Interviewer: What surface does this binder cover?

Designer: The target is an Smr domain-containing protein. The binder, a 92-residue minibinder, lays its first strand alongside a strand near the target's N-terminus, and its first helix across a sheet and the neighbouring loops. Every structure and binding verdict here comes from computation, not experiment.

Interviewer: The target sequence is: MVLHPQQIGLLPCSPPSLLEPDLSHGEAPGLDRRTQTKMRRGQVDIEARIDLHGMTQAQAHRELGGFLFDQQAMGRRSVLVITGKGAGGEGVLREAVPRWLNEGDNRRMVRAFSHAAPKDGGEGALYVLLKRLK

The starting binder is: GTPTVEVFILDENGNVEETITYDIELPAPESEEEEEDLFDAFMFMFRTKLQIKLEEAGGPLSLEEMRRIIEEAYEEAMAFVEAAIAEDAANQ

Backbone model:
């Protein structure tokens, strides 16, 4: 049996109100409908993706910047950037893209990034969280 | 108040097996907007680490193994947020 992230539910919460103690309610064996509606899965919600593999560094750099700008302007938060794994010397984008995300205009748009989970490309892809626009 | 996350470990029928609550103690945000932004970063990293660890485990996990993975993901996500805040402060 393979365990999947959907067996973990996450509910981000504010602190409880001081005016309404949350006491003495019975526990339900499953989650109620309001909680299920609010609950996030234990996996990243990908709202857009760009595939840079096979591009030159100059092309990938330009395409990445434009992509991040466009997605942030649309109000999107979490995106997938595919770099490819590259055999031998073909891992150039895999090495370069994290550097580019930390530099210049990209750094101003990016809150966080991490290598993707295996199903979304592993070390050949990055999850990227964009900063909110004010 | 301190933001929190409730983590529900579900059985195969969708019933709650266990609930774990973590306080997300963000270093002194200067505004409500900064607090939301840092909380989003924590949640992003926490979900990322959970997804990676669970997919790499691949097989059936005991409740104890699930707790361990969840705790590790929480600690790594908190460490990320704390490092990012320290880096931003150093660059100001």
């Amino acid at each position: 049996m393979v365990l999947h992230p959907q067996q973990i539910g996450l509910l981000p919460c504010s602190p409880p109100s001081l005016l309404e103690p949350d006491l003495s309610h019975g526990e339900a064996p499953g989650l109620d409908r309001r909680t299920q509606t609010k609950m996030r899965r234990g996996q990243v919600d990908i709202e857009a993706r760009i595939d840079l593999h096979g591009m030159t560094q100059a092309q990938a750099h330009r395409e990445l910047g434009g992509f991040l700008f466009d997605q942030q302007a649309m109000g999107r938060r979490s995106v997938l950037v595919i770099t490819g794994k590259g055999a031998g010397g073909e891992g150039v984008l895999r090495e370069a893209v994290p550097r580019w995300l930390n530099e210049g205009d990209n750094r101003r748009m990016v809150r966080a990034f991490s290598h993707a989970a295996p199903k979304d490309g592993g070390e050949g892809a990055l999850y990227v969280l964009l900063k909110r626009l004010k | 108040g301190t933001p929190t996350v409730e983590v529900f470990i579900l059985d195969e029928n969708g019933n709650v097996e266990e609930t774990i609550t973590y306080d997300i103690e963000l270093p002194a945000p200067e505004s409500e907007e900064e607090e939301e932004d840092l909380f989003d970063a924590f949640m992003f990293m926490f979900r990322t680490k959970l997804q990676i660890k669970l997919e790499e485990a691949g097989g059936p996990l005991s409740l104890e193994e699930m707790r361990r993975i969840i705790e590790e993901a929480y600690e790594e996500a908190m460490a990320f947020v704390e490092a990012a805040i320290a880096e931003d402060a150093a660059n100001q």

We judge each step against the best design so far, the parent sequence. Take L10F. The binder's Leu10, in the first strand, packs against target Gln7 and shares a backbone hydrogen bond with it. Is the mutation predicted to make the binder stickier?

Designer: No, far less sticky. No reliable bound arrangement emerges, so there are no new contacts to describe. Perhaps the rigid aromatic ring is too bulky for this spot beside the paired strands. Leucine stays.

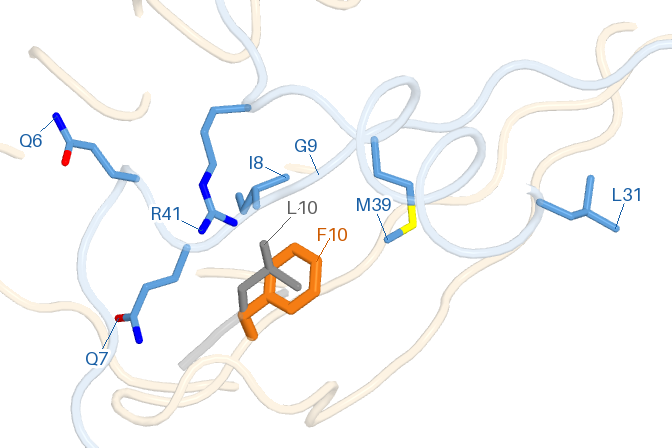
L10F near target Gln7, Ile8 and Gly9, with the old side chain gray, the new one orange and target residues blue. The close-ups each come from a single predicted structure, whose polar contacts are dashed; a bond that most other predictions lack is treated as absent in the text.

Interviewer: Judge G59M. The binder's Gly59 sits in a loop and only grazes target Leu3. Does predicted binding drop?

Designer: Yes, sharply. Methionine finds no lasting contact. Binder Asp37 gains a salt bridge to target Arg77 but stops packing on Arg111, and binder Met45 leaves target Ser114. The loop may need a backbone shape that glycine adopts most easily, so Gly59 remains.

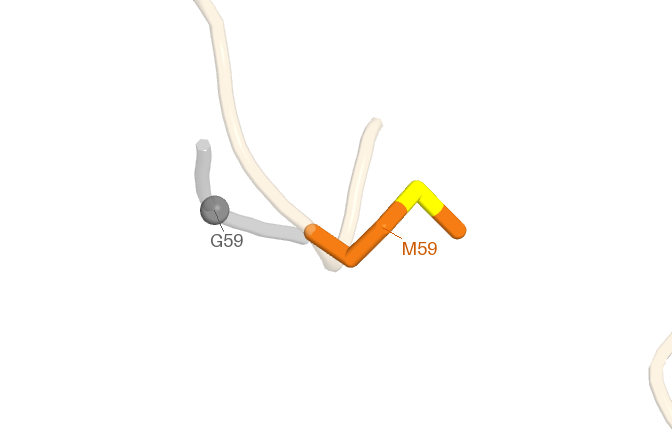
G59M, with the old binder overlaid on the new pose and no target residue near enough to draw.

Interviewer: Consider E33N with N91H. The binder's Glu33, in the first helix, brushes target Lys134, while Asn91 in the second has no regular partner. Is this predicted to be a better binder than the parent sequence?

Designer: No, a poorer one, and neither mutation is kept. Asn33 still brushes Lys134, and His91 just reaches target Arg107. Binder Asp11 picks up target Met1, while Asp37 loses its packing on target Arg111. Removing an acid near basic residues could hurt, but the two effects can't be separated.

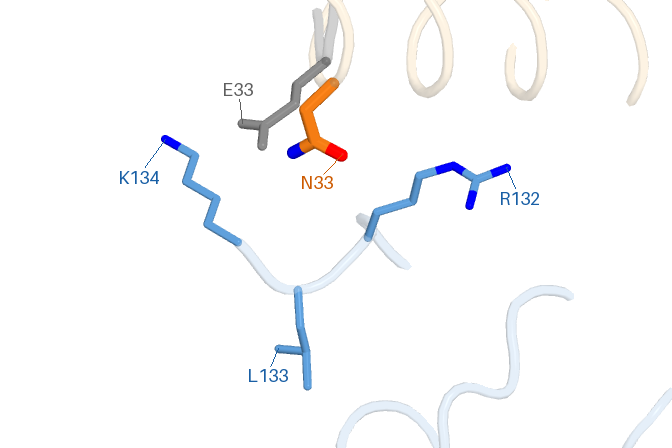
E33N near target Arg132, Leu133 and Lys134.

Interviewer: In the first helix, the binder's Ala41 rests against target Arg111. Does A41I make it stickier in the prediction?

Designer: Yes, stickier. Ile41 has the same partner. Arginine has a long hydrocarbon stem beneath its charged tip, and isoleucine probably covers more of it than alanine can. A41I joins the parent sequence.

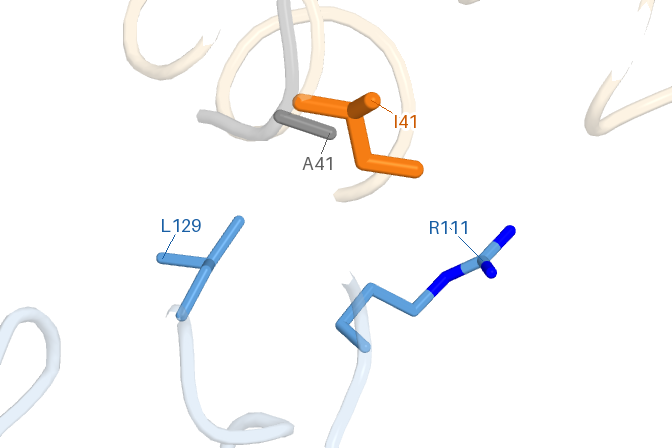
A41I beside target Arg111 and Leu129.

Interviewer: The binder's Leu38, in that same helix, has no consistent target contact. Does expected binding fall with L38Y?

Designer: Yes, a long way. Tyr38 only skims target Arg111, and binder Phe39 gains contact with target Cys13. Neither explains the loss, though the larger ring might disturb the binder's own packing. Leucine is retained.

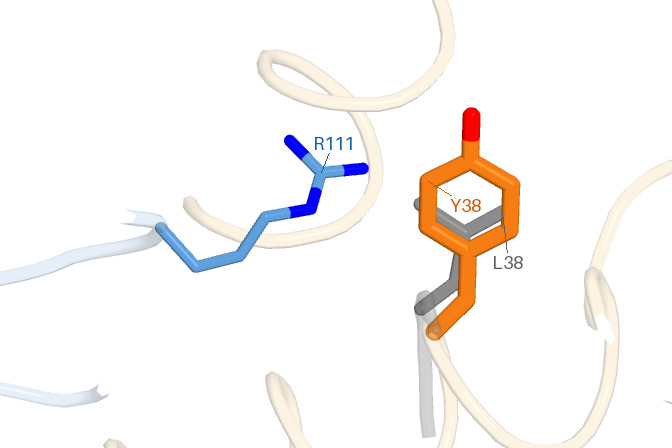
L38Y near target Arg111.

Interviewer: Further along that helix, the binder's Ile52 lies against target Ala116 and Ala117. Is the I52K version a better binder by prediction?

Designer: No, it's poorer, so Ile52 stays. Lysine reaches both alanines, and binder Glu56 now rests on target Pro118. With the partners preserved, the likely cost is placing a flexible, charged side chain on a small nonpolar patch.

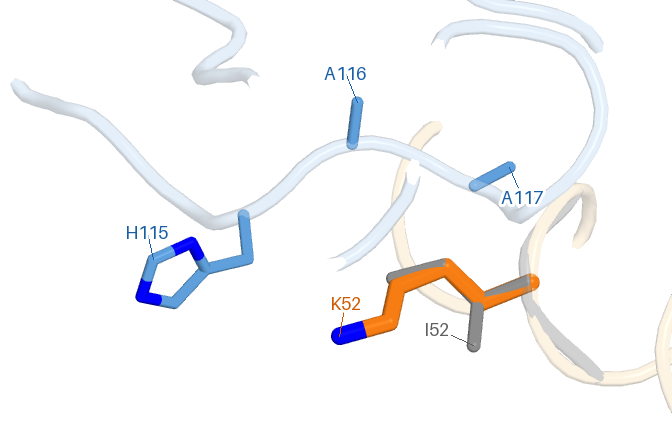
I52K beside target His115, Ala116 and Ala117.

Interviewer: V5M comes with V16L. The binder's Val5, in the first strand, lightly touches target Leu11 and Pro12, and Val16, in a loop, packs against target Leu31. Is the pair modelled as stickier?

Designer: No, less sticky, and both valines remain. Met5 makes the same faint contacts, and Leu16 adds target Gly30, but binder Leu50 loses target Leu10. Methionine suits strands less well than valine, which may matter, although either mutation could be responsible.

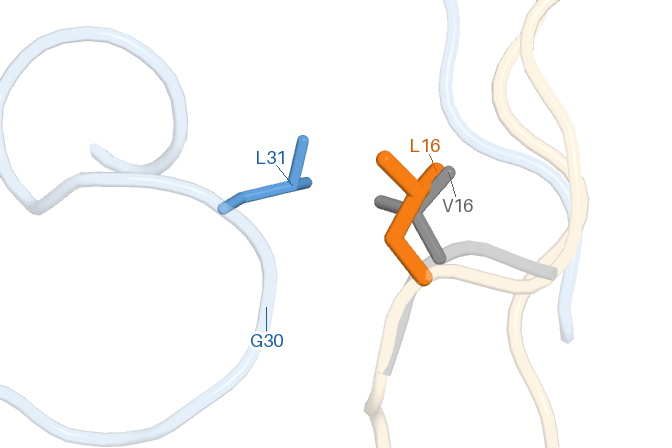
V16L beside target Gly30 and Leu31.

Interviewer: Judge F8N. The binder's Phe8, in the first strand, shares a backbone hydrogen bond with target Gly9 and packs against Gly9, Leu11, Leu31 and Met39. Does computed binding drop?

Designer: Yes, heavily. Asn8 holds no stable contact, and the binder shifts. Its Thr4 and Glu6 lose their backbone bonds to target Cys13 and Leu11. New salt bridges to target Arg33 and Arg77 don't compensate. I infer that a large hydrophobic side chain here anchors the strand pairing, a job that small, polar asparagine can't do. Phe8 stays.

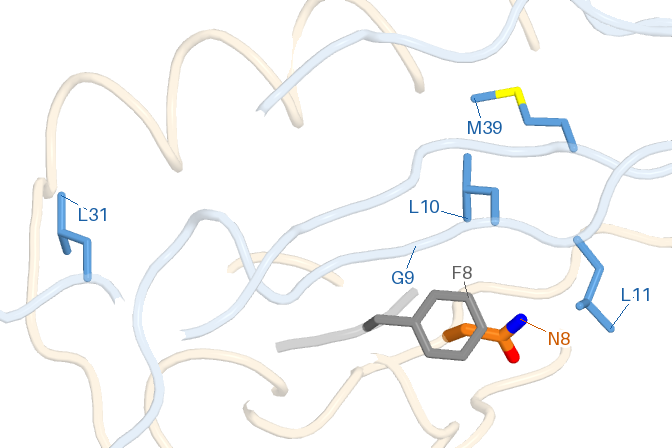
F8N among target Gly9, Leu11, Leu31 and Met39.

Interviewer: The binder's Glu32, early in the first helix, has no steady partner on the target. Would E32Q be expected to bind better than the parent sequence?

Designer: No, they're on par. Gln32 is just as detached, which probably explains why removing the charge matters so little. The parent sequence is unchanged.

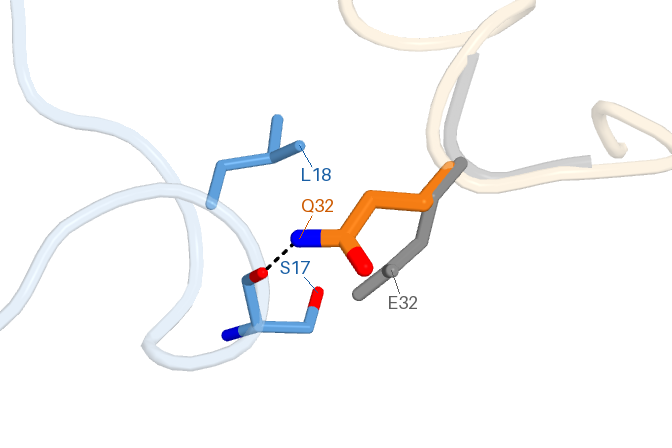
E32Q with target Ser17 and Leu18.

Interviewer: Near that helix's other end, the binder's Glu55 packs against target Pro118 and Lys119 and hydrogen-bonds to the Lys119 backbone. Is E55D predicted to be stickier?

Designer: No, much less sticky. Asp55 still touches both residues, and binder Gln51 gains contact with Lys119, but the hydrogen bond is gone. Aspartate has the same charge and is one carbon shorter, so reach appears to matter. Glutamate is kept.

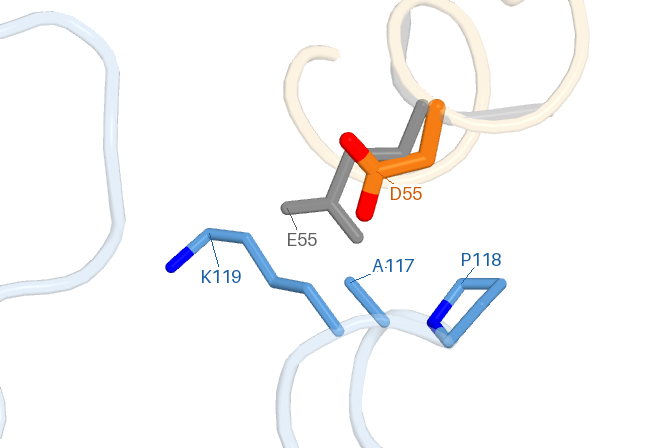
E55D beside target Ala117, Pro118 and Lys119.

Interviewer: Take E36K with I52V, both in the first helix. The binder's Glu36 grazes target Arg132, and Ile52 covers target Ala116 and Ala117. Does modelled binding decline?

Designer: Yes, steeply, and both are discarded. Lys36 puts positive charge near Arg132, and Val52 reaches only Ala117. Binder residue Arg47 also loses packing on target Gln43, and binder Gln51 loses a hydrogen bond to target Asp120. Repulsion, thinner packing or both could contribute, but this step can't tell us which.

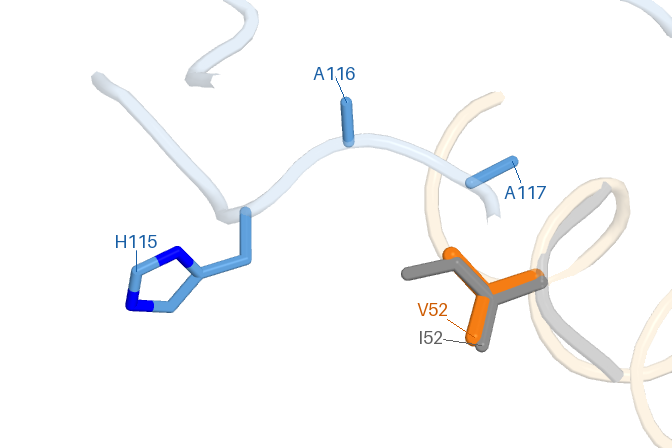
I52V beside target His115, Ala116 and Ala117.

Interviewer: Consider F8W with I70V. The binder's Phe8 sits against target Gly9, Leu11, Leu31 and Met39, and Ile70, in the second helix, against target Ile8. Is this a better binder in the prediction?

Designer: No, they're about level, so the parent sequence stands. Trp8 keeps the Gly9 backbone bond and packs on Gly9 and Met39, while Val70 hardly reaches Ile8. Binder Arg47 gains target Val44, and binder Val16 loses target Leu31. Tryptophan seems to preserve the anchor that asparagine loses, though the two mutations could be offsetting each other.

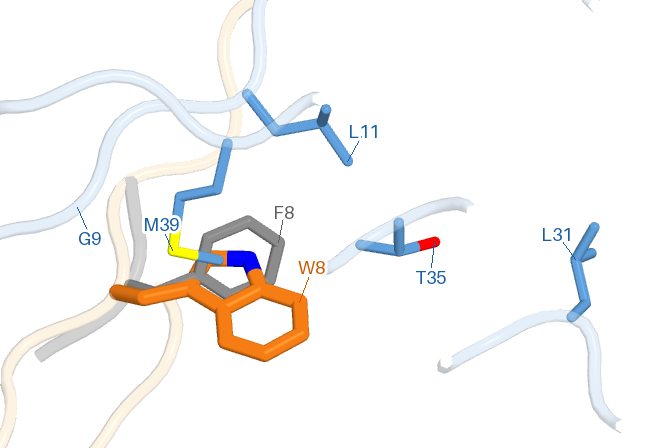
F8W among target Gly9, Leu11, Leu31 and Met39.

Interviewer: The binder's Pro3, in the loop before the first strand, lies against target Pro15. Should we expect P3W to be stickier?

Designer: No, it's predicted to be less sticky. Trp3 touches both Ser14 and Pro15 on the target, but binder Phe8 loses target Leu31. Proline's rigidity may help position the strand more than the extra surface does. Pro3 remains.

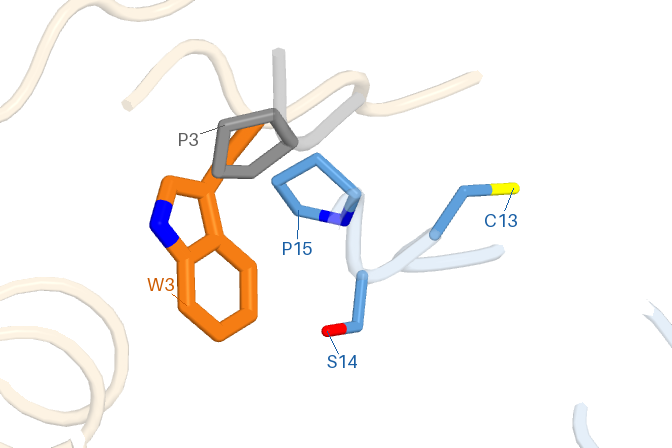
P3W beside target Cys13, Ser14 and Pro15.

Interviewer: Judge L61A. The binder's Leu61, in the loop between the helices, shares a backbone hydrogen bond with target Leu3. Does predicted binding drop?

Designer: Yes, it drops. Ala61 has no dependable contact. Alanine offers the same backbone groups, so leucine's side chain presumably holds the loop where that bond can form. Leu61 stays.

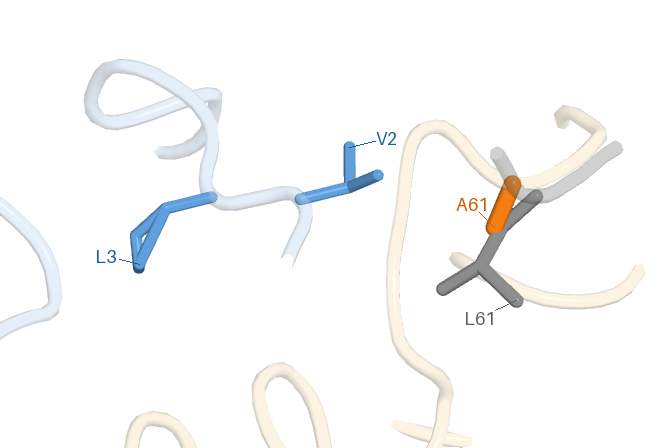
L61A near target Val2 and Leu3.

Interviewer: E55Y comes with I70L. The binder's Glu55 holds the target's Pro118 and Lys119 loop, and Ile70 packs against target Ile8. Is this version computed to be the better binder?

Designer: No, the poorer one, and neither is adopted. The binder shifts, leaving both new side chains without steady partners. Its Asp37 gains target Arg77 and Arg132, and Ile41 gains target Leu129, but its Met45 and Arg47 lose target Ser114 and Leu10 respectively. Like aspartate, tyrosine lacks the Lys119 hydrogen bond, a plausible cause, though I70L may share the blame.

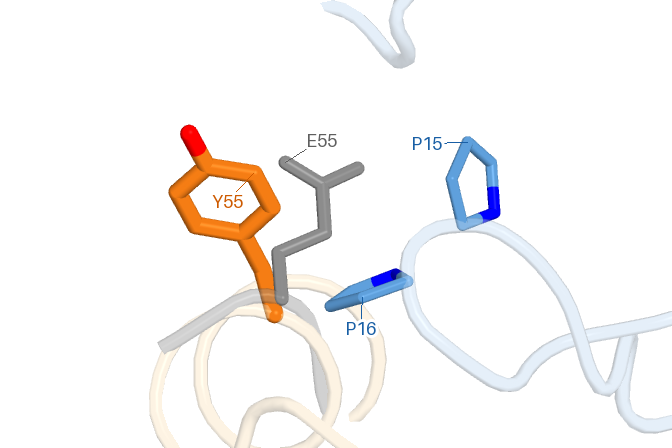
E55Y, with the old binder overlaid on the new pose and target Pro15 and Pro16 drawn.

Interviewer: The binder's Glu56, in the first helix, just skims target Pro118. Does E56L make it stickier in the model?

Designer: No, about equally sticky. Leu56 packs against Pro118, and binder Leu10 gains a backbone hydrogen bond to target Gln7, but binder Phe8 and Val16 both lose target Leu31. The gains and losses may cancel. Glu56 is retained.

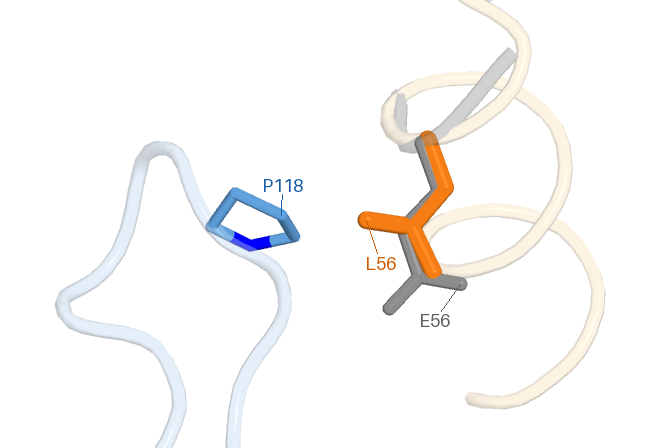
E56L beside target Pro118.

Interviewer: Judge E36R with R47Q, both in the first helix. The binder's Glu36 grazes target Arg132. Its Arg47 packs against target Leu10, Arg40 and Gln43, close to Arg40's like charge, and hydrogen-bonds to the backbones of Arg41 and Gln43. Does predicted binding fall?

Designer: No, it climbs, and both mutations enter the parent sequence. Gln47 keeps the packing and hydrogen bonds and adds target Val44, while binder Leu50 gains target Gly42. Glutamine plausibly does the same work without repelling Arg40. Arg36 packs against Arg132 despite their shared charge. Arginines can stack their flat tips, unlike lysine, so charge alone is a doubtful explanation for the E36K pair's result. Neither mutation here can be credited separately.

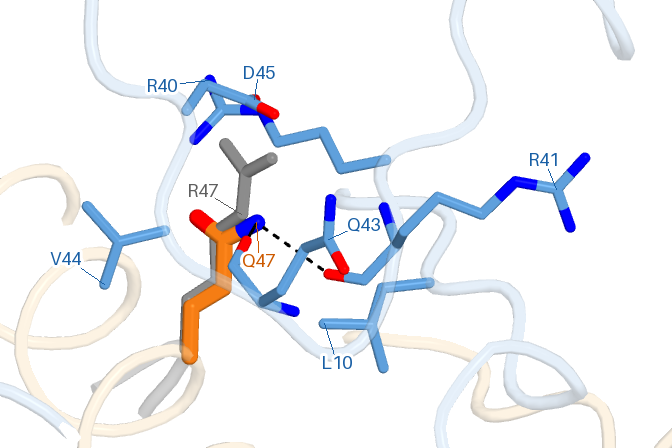
R47Q among target Leu10, Arg40, Arg41, Gln43 and Val44.

Interviewer: Which design comes out best overall?

Designer: The one carrying E36R, A41I and R47Q. It is predicted to bind far better than the start, with a confidently modelled interface.

Its sequence is: GTPTVEVFILDENGNVEETITYDIELPAPESEEEERDLFDIFMFMFQTKLQIKLEEAGGPLSLEEMRRIIEEAYEEAMAFVEAAIAEDAANQ

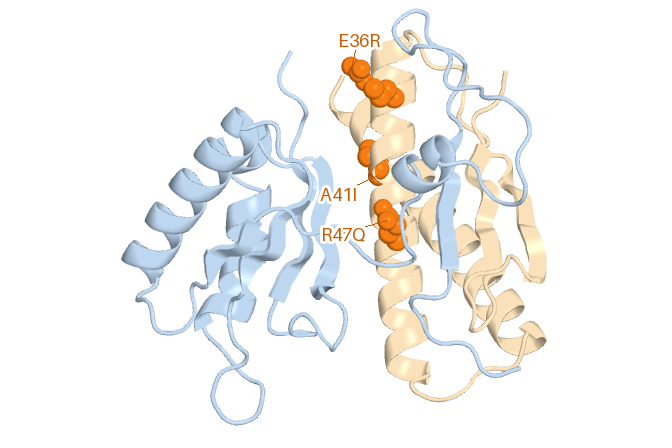
The final complex, with the target pale blue, the binder pale orange and side chains that differ from the start as orange spheres.

Interviewer: What does this target want from a binder?

Designer: The predictions favor a strand paired with target Gln7 through Cys13, with an aromatic anchor at binder position 8 and leucine at 10. On the helix, they favor isoleucine at 41 against target Arg111, isoleucine at 52 by target Ala117, and glutamate at 55 to reach the Lys119 backbone. Glutamine at 47 with arginine at 36 is favored as a pair.

Binder Phe44 on the target's sheet, Gln51 bonding to target Tyr127, and Asp37 and Asp40 facing target arginines also carry the modelled interface, though no step varies them.

The predictions argue against a small polar residue at binder position 8, phenylalanine at 10, tyrosine at 38, lysine at 52 and a shorter acid at 55. They also favor preserving the binder's loop residues Pro3, Gly59 and Leu61, whose value may lie in holding its shape.